The target is dihydrofolate reductase.

Target sequence: MNGKIILNLAISLDGYIADKNGGFDWIVGDGHSTLNTENKWDYDKFLENIDVVVMGRNCYDQNFHNDYKNKDVYITTSKNIADYENYHFISGNICKTINDLKNEGKNIFLFGGGHMIDDFIKADIIDEYIIGIIPTILGSGRKLFLENNPKIDLNLQYYSVENGIVVMKYSKRNK

Starting binder: GEKTFSEAREDFAPEVEKAKNEEEYEAVMREAIRYFSEFAENSDDDDDDDDDDDDGVFFVSSSWGFMQMLRNRFEKRMKKQ

All structures and binding outcomes described here are computed predictions, not measurements.

## Round 1: Position 60

The binder swap Val60→Ala leaves the modelled interface about the same, so the starting binder remains the working design. In helix 3, Val60 rests against target Ile17, Ala18, Phe24 and Ile27. Alanine offers less nonpolar surface, but the variant cannot be placed reliably, and the contacts do not explain the tolerance.

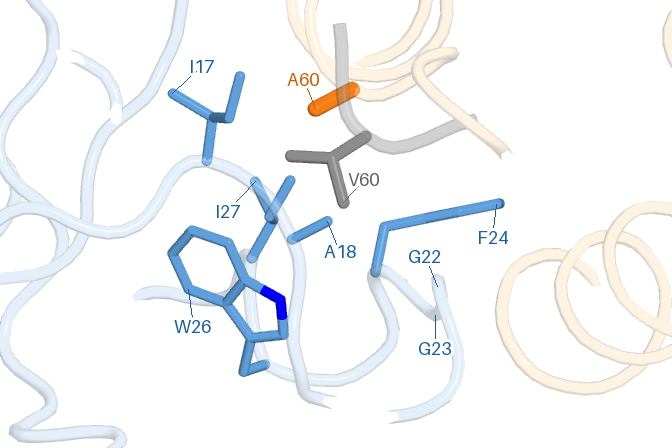
Val60→Ala, with the old side chain gray, the new one orange, and target residues, including Ile17, Phe24 and Ile27, blue. Dashes in these pictures mark polar contacts in a single prediction; the text follows the consensus of the predictions, so the two can differ.

## Round 2: Positions 9 and 76

With Arg9→His/Lys76→Gln, the modelled interface deteriorates. Arg9, in helix 1, forms a salt bridge with target Asp67, while Lys76, in helix 3, only grazes target Asp44. The new contacts are uncertain. Removing positive charge near these carboxylates may be costly, though neither swap is tested alone.

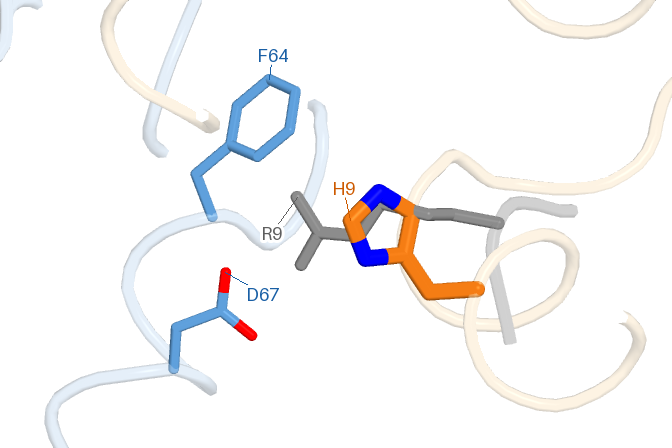
Arg9→His, overlaid on the earlier pose beside target Phe64 and Asp67.

## Round 3: Positions 41 and 76

Glu41→Phe/Lys76→Tyr makes the modelled interface deteriorate. Glu41, in helix 2, and Lys76 lie at the fringe, brushing target Asn21 and Asp44 respectively. Aromatic rings may suit these polar surroundings poorly, but such faint contacts cannot establish a cause.

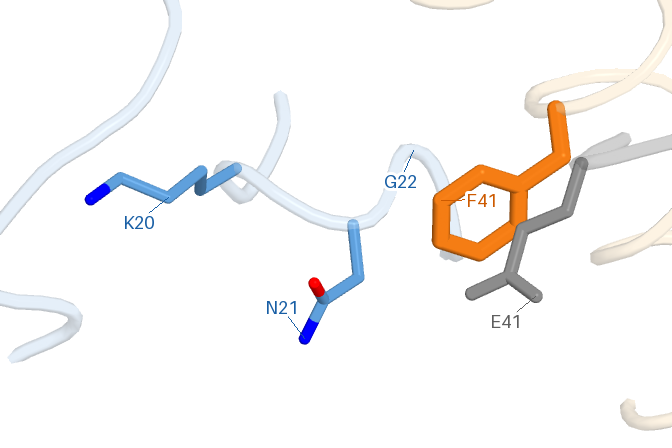
Glu41→Phe near target Lys20, Asn21 and Gly22.

## Round 4: Position 40

After Ala40→Glu, the modelled interface is essentially unchanged. This helix 2 alanine hardly reaches target Gly22, so there may be room for a longer, charged side chain, although the glutamate's placement is unresolved.

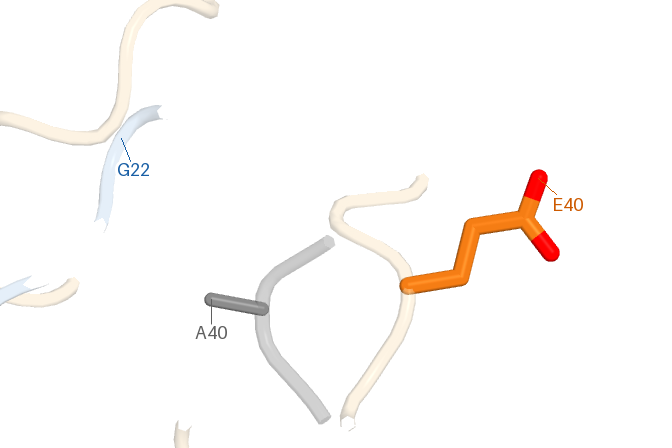
Ala40→Glu, overlaid on the earlier pose beside target Gly22.

## Round 5: Positions 6 and 36

The pair Ser6→Val/Phe36→Glu causes the modelled interface to deteriorate. Ser6, in helix 1, touches target Asn63, and Phe36, in helix 2, leans on target Phe24. The variant has no dependable pose, but either swap could be a mismatch: valine removes a hydroxyl beside an amide, and glutamate brings charge to an aromatic contact.

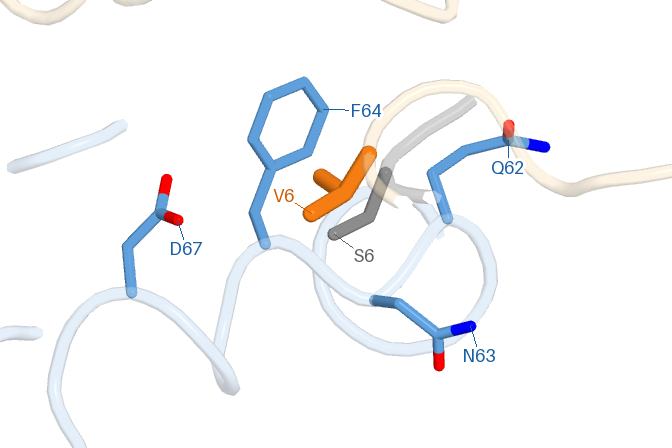
Ser6→Val with target Gln62, Asn63, Phe64 and Asp67.

## Round 6: Positions 9 and 67

Under Arg9→Phe/Met67→Glu, the modelled interface deteriorates. Phenylalanine cannot reproduce the salt bridge to target Asp67. Met67, in helix 3, lies against target Phe24 and Ile27, where burying a carboxylate would probably be costly. With the new geometry uncertain, either or both could be responsible.

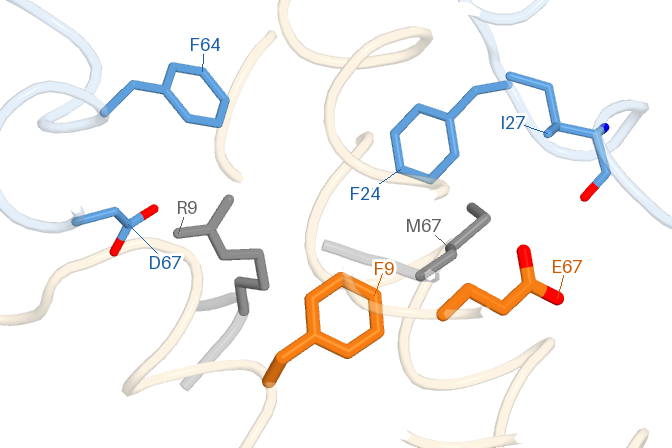
Arg9→Phe/Met67→Glu with target Phe24, Ile27, Phe64 and Asp67.

## Round 7: Position 64

Trp64→Ala leads the modelled interface to deteriorate. From helix 3, the tryptophan hydrogen-bonds to target Asn8 and nestles among target Leu9, Ala10, Ile27, Gly132 and Val167. Alanine's contacts cannot be assigned, but a methyl group presumably leaves much of this pocket empty, and it has no hydrogen-bond donor.

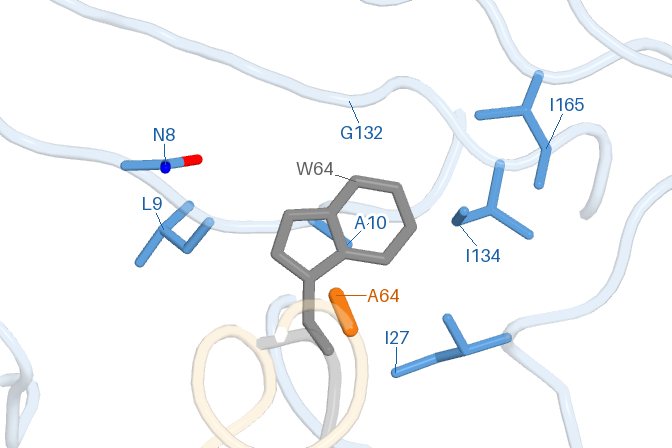
Trp64→Ala among target residues including Asn8, Leu9, Ala10 and Ile27.

## Round 8: Positions 22 and 47

When Glu22→Ile/Asp47→Ser is introduced, the modelled interface deteriorates. Glu22, in helix 2, skims target Asn163. Asp47, in a binder loop, pairs with target Lys79 but also sits near the like-charged target Asp61. Serine would remove both attraction and repulsion, and without a trustworthy pose the cause stays open.

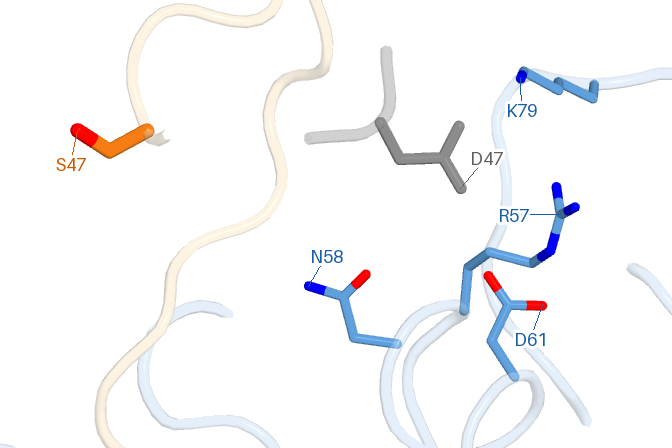
Asp47→Ser, overlaid on the earlier pose near target Arg57, Asn58, Asp61 and Lys79.

## Round 9: Position 43

Ser43→Glu makes little difference to the modelled interface. The loop serine has only a glancing contact with target Gln62, suggesting that little depends on it. Where the glutamate settles is unclear.

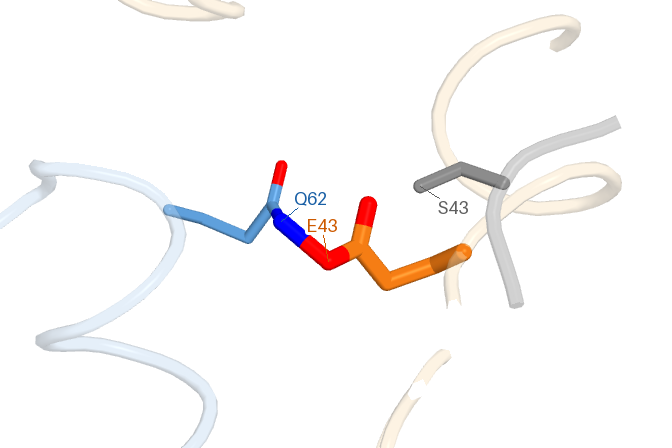
Ser43→Glu beside target Gln62.

## Round 10: Position 9

With Arg9→Lys, the modelled interface deteriorates. This swap isolates the partner of target Asp67 and preserves its charge, so charge alone appears insufficient. Lysine's position is uncertain, but arginine's longer reach and forked guanidinium group may matter, which also fits rounds 2 and 6.

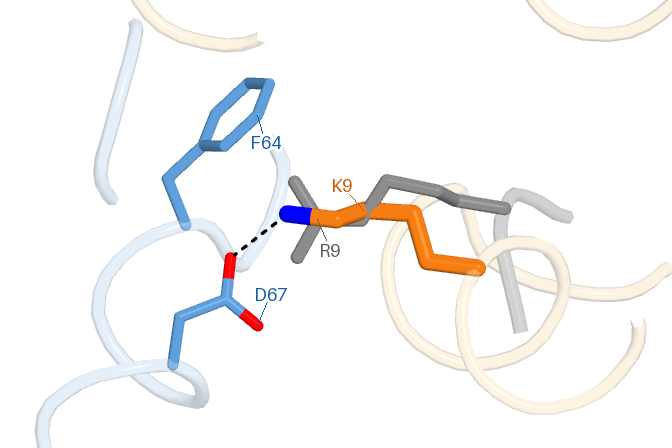
Arg9→Lys beside target Phe64 and Asp67.

## Round 11: Position 49

Following Asp49→Phe, the modelled interface holds level. The loop aspartate makes a salt bridge with target Arg57 and a hydrogen bond with target Thr77, whereas phenylalanine finds no lasting partner. These polar contacts seem dispensable, perhaps because water competes for them.

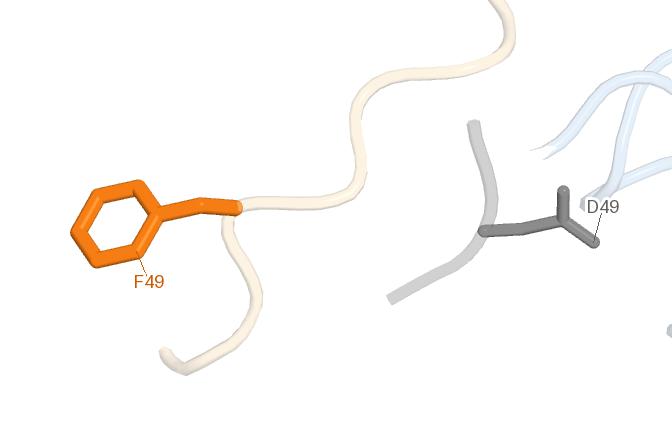
Asp49→Phe, with the old binder overlaid on the new pose and no target residue near enough to draw.

## Round 12: Position 50

Asp50→Ala neither improves nor worsens the modelled interface appreciably. This loop position loses its contact with target Ser78, while binder Asp54 gains a hydrogen bond to the backbone of target Gly114. The acidic loop may simply trade one contact for another.

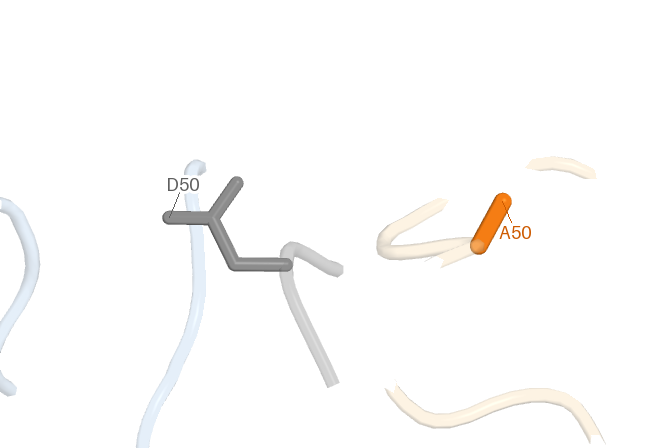
Asp50→Ala, with the old binder overlaid on the new pose and no target residue within drawing range.

## Round 13: Positions 58 and 60

Phe58→Met/Val60→Ala leaves the modelled interface much as it was. Binder Phe58, in helix 3, presses against target Asn58, Cys59, Gln62 and Phe64. Flexible, nonpolar methionine may stand in for the ring, though no reliable pose confirms this. Alanine at 60 is again tolerated.

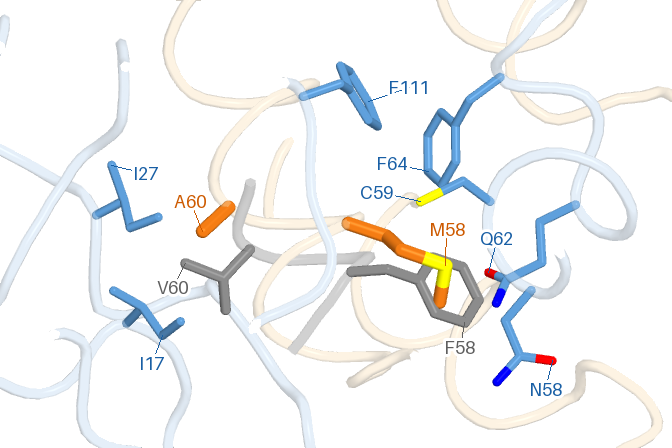
Phe58→Met/Val60→Ala with target residues including Ile17, Ile27, Cys59 and Phe64.

## Round 14: Position 47

After Asp47→His, the modelled interface shows no clear change. Histidine hydrogen-bonds to target Asp61, relieving a repulsion, but gives up the salt bridge to target Lys79. The effects plausibly cancel. The working design is still the starting binder.

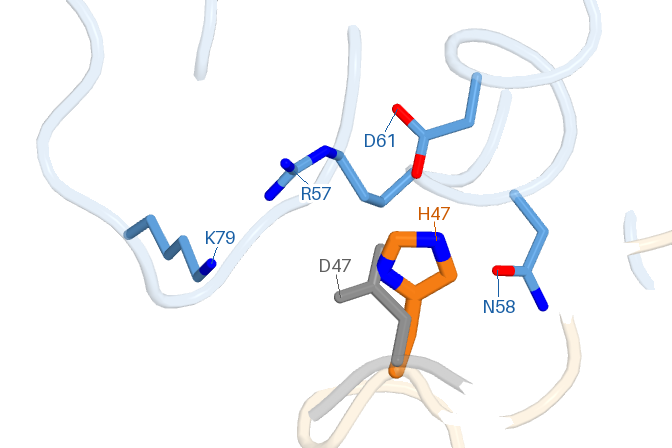
Asp47→His near target Arg57, Asn58, Asp61 and Lys79.

## Round 15: Positions 58 and 72

With Phe58→Ile/Asn72→Thr, the modelled interface improves greatly, and both swaps enter the working design. Ile58 keeps the contacts with target Asn58, Cys59 and Phe64 but leaves target Gln62. Further along helix 3, Asn72's hydrogen bond to target Asp42 gives way to bonds from Thr72 to the backbone of target Trp41 and Tyr43, with packing against target Asp42 and Asp44.

Elsewhere, binder Ser6, Glu22 and Glu26 gain contacts, while binder Ser62 and Trp64 part from target Phe111 and Ile27 respectively. Compact, β-branched side chains may seat the helix better, but neither swap can be credited alone.

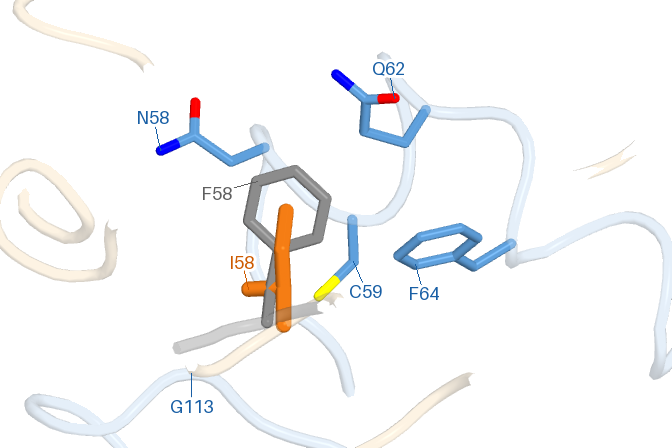
Phe58→Ile among target Asn58, Cys59, Gln62, Phe64 and Gly113.

## Round 16: Position 56

Gly56→Ile improves the modelled interface and is carried forward. In helix 3, glycine scarcely meets target Ala18 and Gly22. Isoleucine fits against both and reaches target Phe24, probably filling a gap with nonpolar surface.

Binder Ile33, Arg34 and Ser37 also gain contacts with target Ile27, Asp25 and Phe24 respectively, while binder Phe5, Glu26 and Val57 shed some of theirs.

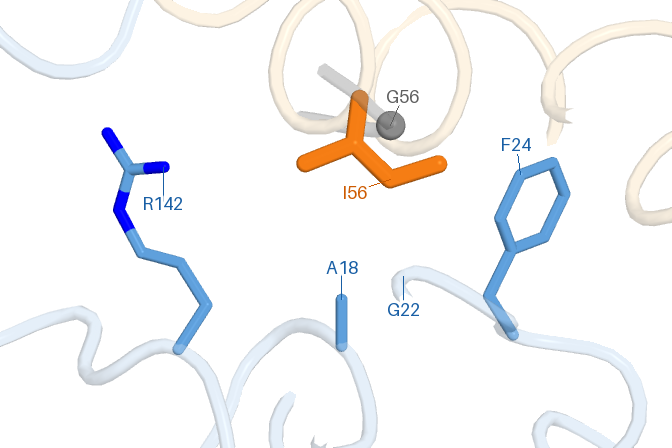
Gly56→Ile with target Ala18, Gly22, Phe24 and Arg142.

## What the target wants

The best design carries Gly56→Ile/Phe58→Ile/Asn72→Thr. Its modelled interface is greatly improved over the start and is predicted with confidence.

Final binder: GEKTFSEAREDFAPEVEKAKNEEEYEAVMREAIRYFSEFAENSDDDDDDDDDDDDIVIFVSSSWGFMQMLRTRFEKRMKKQ

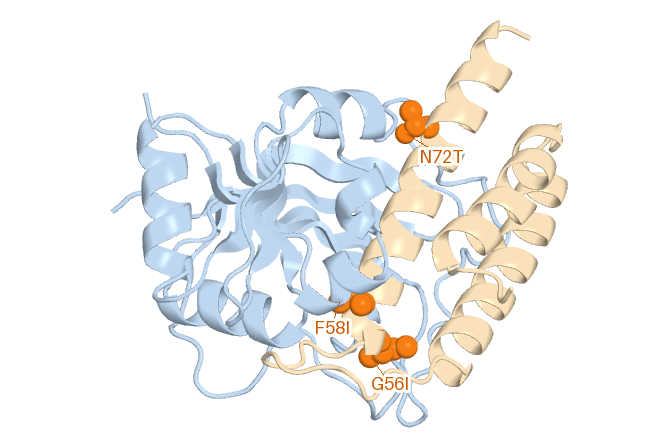
The final complex, with the target pale blue, the binder pale orange and the changed side chains as orange spheres.

The predictions favor an interface carried by binder helix 3. They call for a large aromatic hydrogen-bond donor at 64, as tryptophan supplies beside target Asn8, and a branched nonpolar residue at 56, against target Ala18 and Phe24. Isoleucine at 58 and threonine at 72 are favored as a pair, the first packing by target Phe64 and the second bonding to target backbone. In helix 1, position 9 prefers arginine opposite target Asp67.

Binder positions 40, 43, 49, 50 and 60 tolerate the swaps tried, without gain. The predictions argue against cutting Trp64 down to alanine or replacing Arg9, even with lysine. More tentatively, since the evidence comes from paired swaps, they disfavor acidic residues at the nonpolar contacts of binder Phe36 and Met67, and the loss of binder Lys76, which in the final model forms salt bridges with target Asp42 and Asp44.